A minibinder against a DUF1579 domain-containing protein

The starting design was a 69-residue minibinder with three helices, set against strands and loops of its target, a DUF1579 domain-containing protein from a Cytophagales bacterium. All structures and outcomes here were computed rather than measured, and real binding may differ.

Target sequence: MTTIRTLFVIALLAASTALQAQPHSTDTSADAMAPLSWMVGSWEGTGWAMDQQRQRVDIHQTEKVHRMIDGELLTVEGQGKDNEGNTVHHAAAMIHYNPTEERYDFRSYAHGMGSGDYPLTQLEENVFRWEIKNEYVYIRYTITHNEQDQWHEFGEVYVAQADQWYPMFEMTLNRVADAD

Starting binder sequence: MSLAERFERIVARAREENGEDGPYDFPEALLNKVLNSIDVDDDEVDEDTGLTVPELMQRFLAEYFEVDD

Computed backbone of the complex, before any changes:
């Protein structure tokens, strides 16, 4: 990889940004977030995750979602605990609409895993998916807002040798009252 | 140490950390461990197998999920 190729990539990204930098009204950006407004609030429930030996471990999960910047941004803080009360997951994320890509951006930081910036796509009125896709893995998380006002989330890993998706995570959360 | 051996040490380290109340979703945790290894080059191939790190990762996932040929 030469310095010339790096500069070429940077220039292309900058040019794309400039061409897409038409002013957006705050209302238009907030309107684009309306399909995700159901997430706002506090949530609690259970699920399972795959451990290092492909065994399902029961988890207790909480999620707290706030609206910021006049509804242009959602912030999410999630915490998962095992049956012994140990924290086994703790993460924060921001979700906002990306008009250039015509999808949402899901930017996260998780304890012990670091940060990422991932696409979040609306698949149906009540179904959304965010993905981790690179040369190493293809992971997807499908979020469904169901008729019981529950947050269901299902995580899968694509295994190329099998041409098949394998479950690695699932949770179902109920809306709860804000404790604080 | 060969590339495959270096990869297996990363897997062993990730398993150790996960078993000590580390992050859940082990395939994602392993991915992040692999990506945070400063000495791993995507283009490097293992002398014995001819596999790159992404290919070693895919082989690991097939073994982890017990995929049949």
């Amino acid at each position: 990889m030469t310095t010339i190729r790096t500069l070429f990539v940077i220039a292309l990204l900058a040019a794309s940004t400039a061409l897409q930098a038409q002013p957006h009204s705050t209302d238009t950006s907030a309107d684009a977030m309306a399909p995700l407004s159901w997430m706002v609030g506090s949530w609690e429930g259970t699920g399972w995750a795959m451990d290092q030996q492909r065994q399902r471990v029961d988890i207790h999960q909480t999620e707290k979602v706030h609206r910021m910047i006049d509804g242009e941004l959602l912030t999410v803080e999630g915490q998962g605990k095992d049956n012994e009360g140990n924290t086994v997951h703790h993460a924060a994320a921001m979700i906002h609409y990306n008009p250039t890509e015509e999808r949402y951006d899901f930017r996260s930081y998780a304890h012990g895993m670091g940060s990422g910036d991932y696409p979040l796509t609306q698949l149906e009125e009540n179904v959304f998916r965010w993905e981790i896709k690179n040369e190493y893995v293809y992971i997807r998380y499908t979020i469904t807002h169901n008729e019981q006002d529950q947050w269901h989330e299902f995580g899968e890993v694509y295994v190329a040798q099998a041409d098949q998706w394998y479950p690695m995570f699932e949770m179902t959360l109920n809306r709860v009252a804000d404790a604080d | 140490m060969s590339l495959a051996e270096r990869f297996e040490r990363i897997v062993a380290r990730a398993r150790e950390e996960n078993g000590e109340d580390g992050p859940y979703d082990f395939p994602e945790a392993l991915l992040n461990k692999v990506l945070n290894s400063i000495d791993v080059d995507d283009d490097e191939v293992d002398e014995d197998t001819g596999l790159t790190v992404p290919e070693l990762m895919q082989r690991f996932l097939a073994e982890y999920f017990e995929v049949d040929d």

The binder's first helix met target Q52, its second and third helices gathered around target Y136, and its C-terminal end lay against target R54 and Y166. Each variant was built on the best design so far, the incumbent, and compared with it.

The first variant carried Y24Q, P54A and Y64Q. Binder Y24 had touched target A49, I59, V88, H89 and F169, P54 target E135 and Y136, and Y64 target D51 and R54. In silico, affinity fell sharply. The binder shifted, Q24 made only glancing contact, A54 left target E135, and Q64 kept just a backbone hydrogen bond to target R54. Thinner packing was a likely cause, though no single substitution could be blamed.

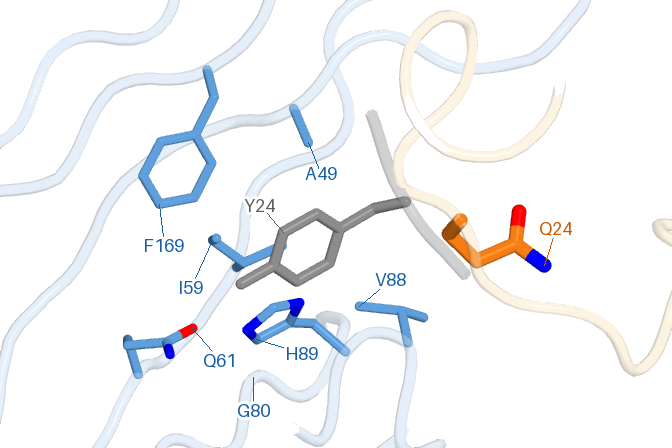
Y24Q near target I59, V88 and H89, with the old side chain gray, the new one orange and target residues blue. Only one of the repeated predictions is pictured each time, with dashes for its possible hydrogen bonds; only those that persist from model to model count as bonds in the text.

Next came D42L, V53A and F65Y. Binder D42 and V53 had touched target Y136, with D42 also near target E135, while F65 lay against target R54, V157, V159 and Y166. The modeled complex suggested tighter binding, and this variant became the incumbent. L42 packed against target E135 and Y136, A53 kept its contact, and Y65 added a hydrogen bond to the backbone of target P167. Relieving repulsion between two acidic side chains plausibly contributed.

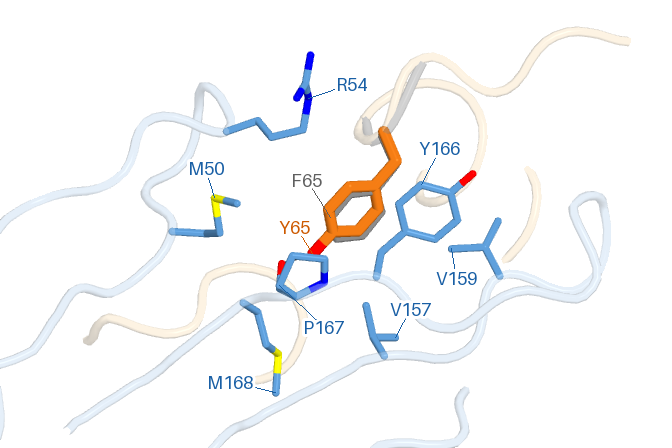
F65Y among target R54, V157, V159, Y166 and P167.

R15Q, P54R and R59H followed. Binder R15 had hydrogen-bonded to the backbone of target Q52, P54 had rested on target E135 and Y136, and R59 had no steady partner. The interface was predicted to become far weaker. The binder could not be placed reliably, so no contacts were available to explain the result.

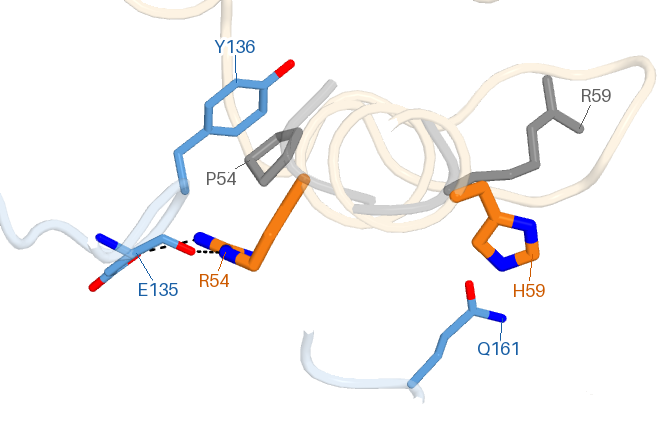
P54R and R59H with target E135, Y136 and Q161.

Another variant combined D39Y, A53K and Y65W. Binder D39 had lacked steady contact, A53 had touched target Y136, and Y65 had bonded to target P167. Predicted binding went down steeply. In a shifted pose, Y39 and K53 only grazed target Y136, while W65 reached target M50 but lost the hydrogen bond. The larger side chains may have displaced the binder.

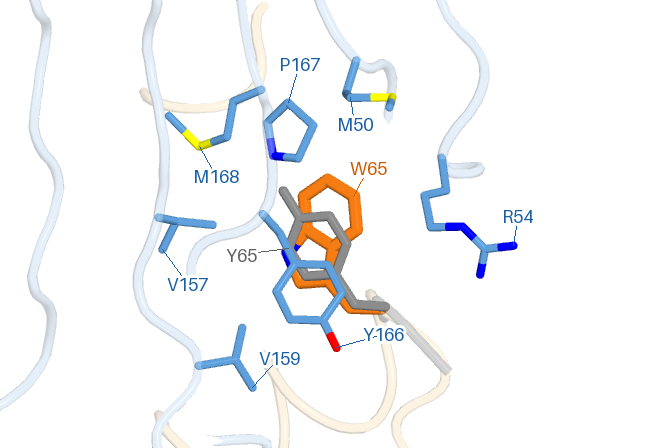
Y65W among target M50, R54, Y166 and P167.

D21N, E28L and I38P were then tried. Binder D21 had brushed target V88, I38 had no stable contact, and E28 had sat among target M113, I132 and I139, hydrogen-bonding to target Y141. The computed binding call was a gain, and all three substitutions were carried forward. L28 packed on target M113 and I139, while N21 stayed peripheral and P38 found no partner. Leucine probably suited this nonpolar patch better than a carboxylate, which is costly to bury, though proline might also have stiffened its loop.

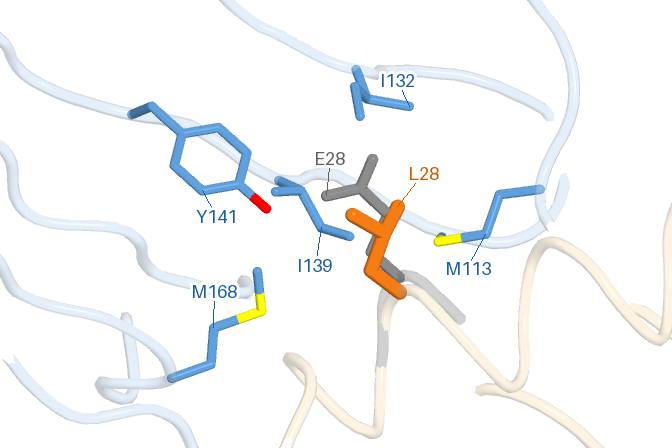
E28L beside target M113, I132, I139 and Y141.

The next substitutions were R15H, Q58Y and Y65M. Each old residue had hydrogen-bonded to the target backbone: R15 at target Q52, Q58 at target Y136 and A160, and Y65 at target P167. The predicted outcome was a much less stable complex. All three bonds vanished, and M65 no longer reached target R54. Losing the bonds from binder position 58 or the ring at 65 may have mattered most.

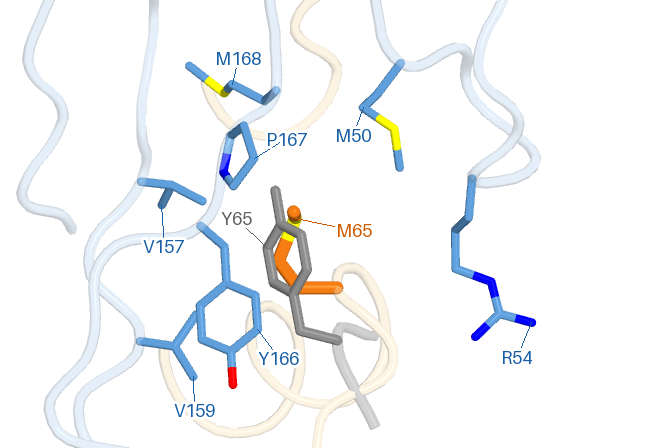
Y65M among target R54, V157, V159 and Y166.

F26H, N32D and M57V came together. Binder F26 had paired backbones with target M50 and touched target D51 and Q52, N32 had met target M113, and M57 target Y136 and V137. In silico, affinity dropped greatly. H26 lost the backbone pairing and binder V57 lost target V137, while D32 kept its contact. The smaller residues at 26 and 57 perhaps seated the binder less securely.

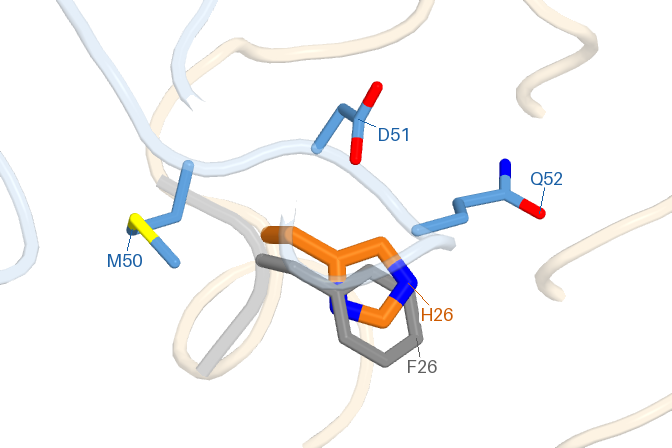
F26H beside target M50, D51 and Q52.

Then came L31I, L42M and V67W. Binder L31 and L42 had both touched target Y136, and V67 target Q161, A162 and Y166. The model suggested much looser binding. I31 and M42 both lost target Y136, and W67 lay against target R54 instead. Uncovering that tyrosine or moving the binder's tail could account for the loss.

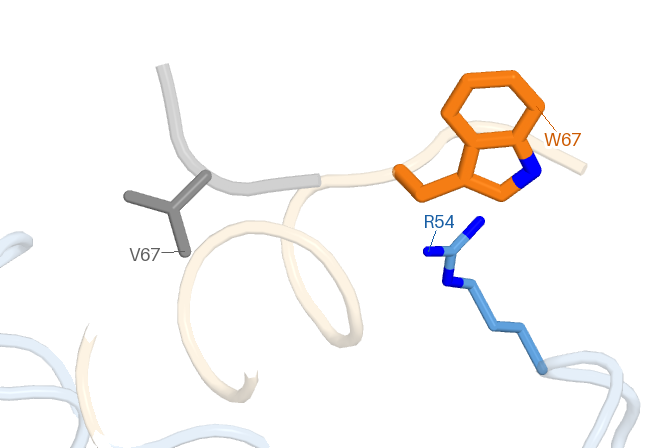
V67W near target R54, with the old binder laid onto the new pose.

P23I, Y24Q and N32Q were tested next. In the incumbent, P23 touched target V57, D82 and V88, Y24 target H89 and M113, and N32 target M113. The interface was predicted to be neither appreciably stronger nor weaker, so the incumbent stayed. I23 retained target V57 and V88, and both glutamines met target M113. The ring at binder position 24 thus seemed dispensable here, casting suspicion on the first variant's other substitutions.

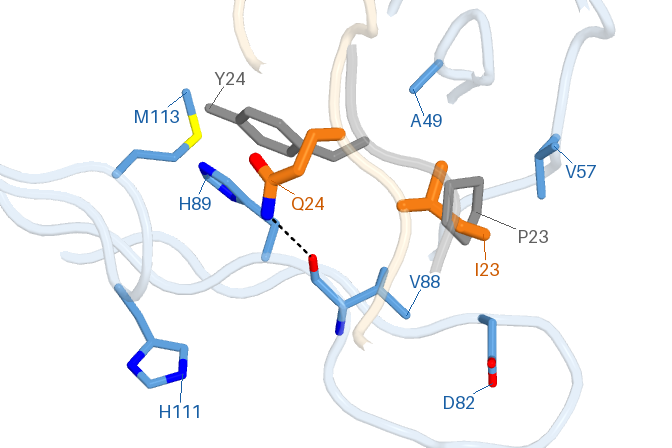
Y24Q and P23I near target V57, V88, H89 and M113.

Another variant carried N21M, Y24I and N32Y. Binder N21 had skimmed target T87 and V88, while Y24 and N32 shared target M113. Predicted binding was about flat, and nothing was kept. M21 remained marginal, I24 moved to target V88, and Y32 added packing on target G114 and a hydrogen bond to target Y118. This region appeared tolerant of varied side chains.

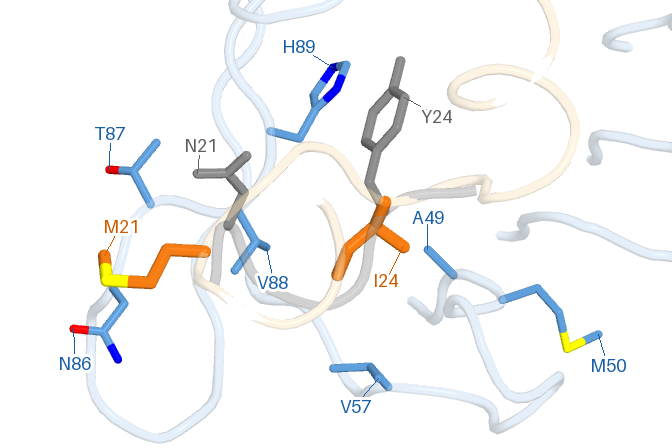
Y24I and N21M near target T87, V88 and H89.

L28W, A29L and E66Y followed. Binder L28 had packed on target M113 and I139, A29 had grazed target M113, and E66 had formed a salt bridge with target R54. The computed call was a large loss of binding. W28 reached target Y118, W130, I132 and Y141 but left I139, L29 made little contact, and Y66 lost the salt bridge. The missing charge pair or excess bulk at 28 may have outweighed the new packing.

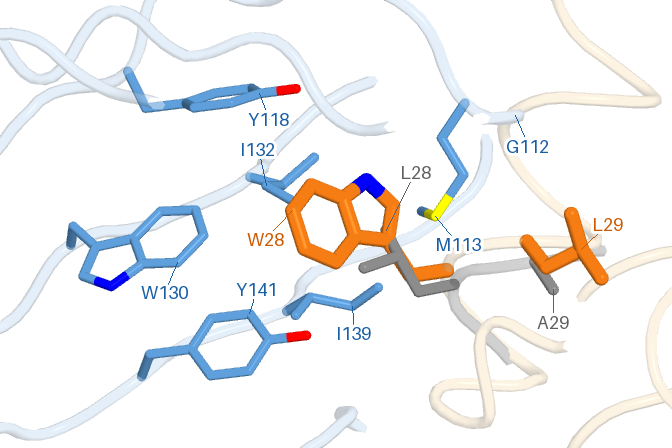
L28W and A29L among target M113, Y118, W130, I132 and Y141.

Next were N18K, P23K and P54I. Binder N18 had bonded to target Q52, P23 had touched target V57, D82 and V88, and P54 target E135 and Y136. Together they were predicted to destabilize the complex greatly. K18 lost steady contact and K23 only brushed target M50 through Q52, although I54 kept both partners. Lost contacts, or the loss of two backbone-restraining prolines, offered possible explanations.

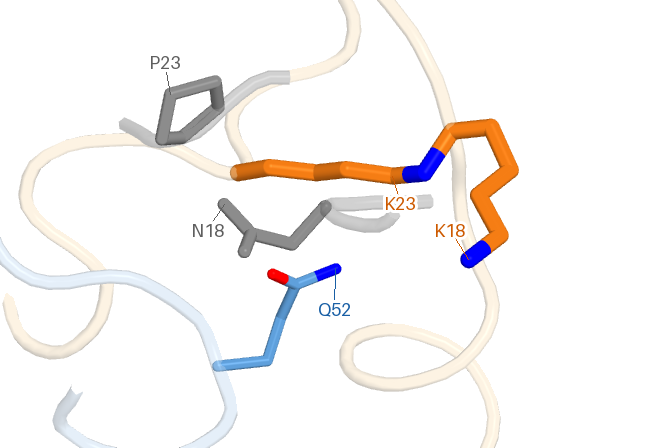
P23K and N18K near target Q52, with the old binder laid onto the new pose.

R15Q was then combined with two reversions, N21D and Y65F. Binder R15 and Y65 had bonded to target Q52 and P167 respectively, and N21 had skimmed target T87 and V88. In silico, affinity was essentially unaltered, and the incumbent stood. Q15 and F65 kept their packing without those bonds, and D21 grazed target H111 and G112. The earlier gains therefore probably owed little to F65Y or D21N.

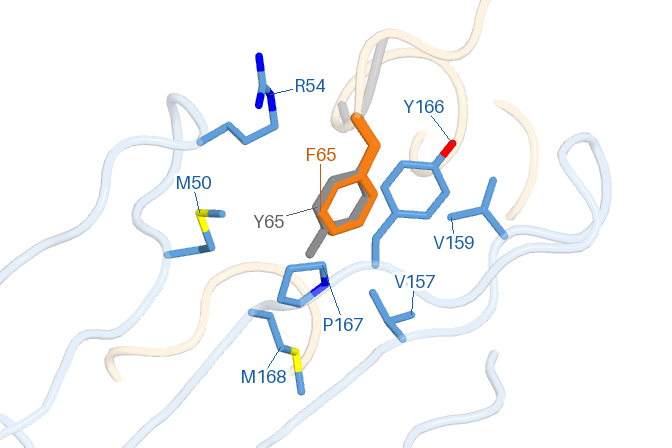
Y65F among target R54, V157, V159, Y166 and P167.

P23I, L35F and A53L came next. Binder P23 had lain on target V57, D82 and V88, and L35 and A53 on target Y136. The modeled complex suggested looser binding. I23 moved to target G112 and M113, while F35 and L53 stayed on target Y136. Since P23I had been tolerated before, crowding around that tyrosine seemed the likelier cause.

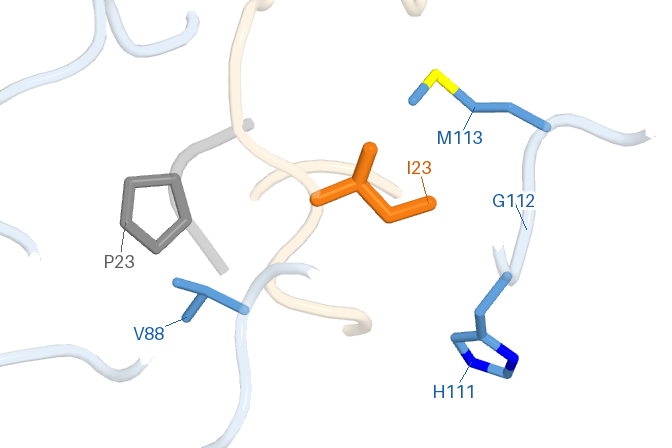
P23I near target V88, G112 and M113, with the old binder laid onto the new pose.

A further variant carried R15Q, L35Y and Y64F. Binder R15 had bonded to target Q52, L35 had touched target Y136, and Y64 target D51 and R54. The predicted interface was about as strong as before, leaving the incumbent in place. Q15 and Y35 packed on the same partners, while F64 lost the bond to target D51 but packed on target M50, Q52 and R54. Its ring apparently mattered more than the hydroxyl.

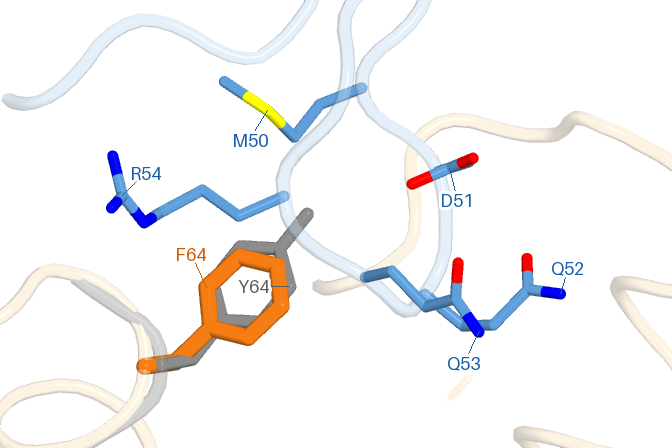
Y64F beside target M50, D51, Q52 and R54.

The best design overall carried D21N, E28L, I38P, D42L, V53A and F65Y. It was predicted to bind better than the start, with a confidently modeled interface.

Final binder sequence: MSLAERFERIVARAREENGENGPYDFPLALLNKVLNSPDVDLDEVDEDTGLTAPELMQRFLAEYYEVDD

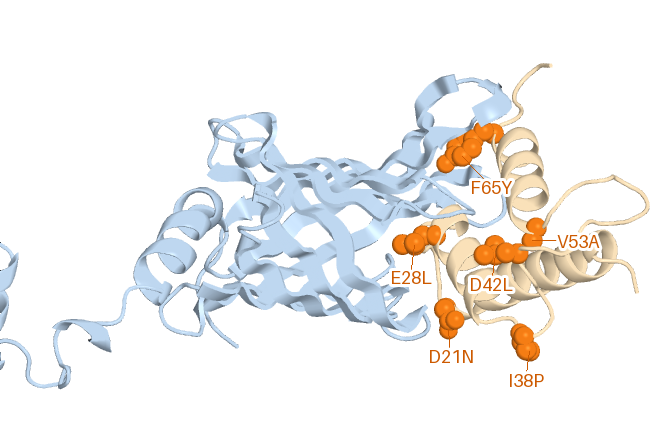
The final complex, with the target pale blue, the binder pale orange and side chains that differ from the start as orange spheres.

Because substitutions came in groups, the preferences at single positions remained inferences. Around target E135, Y136 and V137, the predictions favored a snug nonpolar collar of binder L31, L42, A53, P54 and M57. They favored leucine at 28 against target M113 and I139, phenylalanine or tyrosine at 64 and 65, and an acidic residue at 66 facing target R54. They also favored keeping binder N18, F26 and Q58 for their hydrogen bonds, and a compact V67. Binder positions 15, 21, 24 and 32 were more forgiving. The predictions argued against acids at 28 or 42, large residues at 53, replacing P54, and tryptophan at 28, 65 or 67.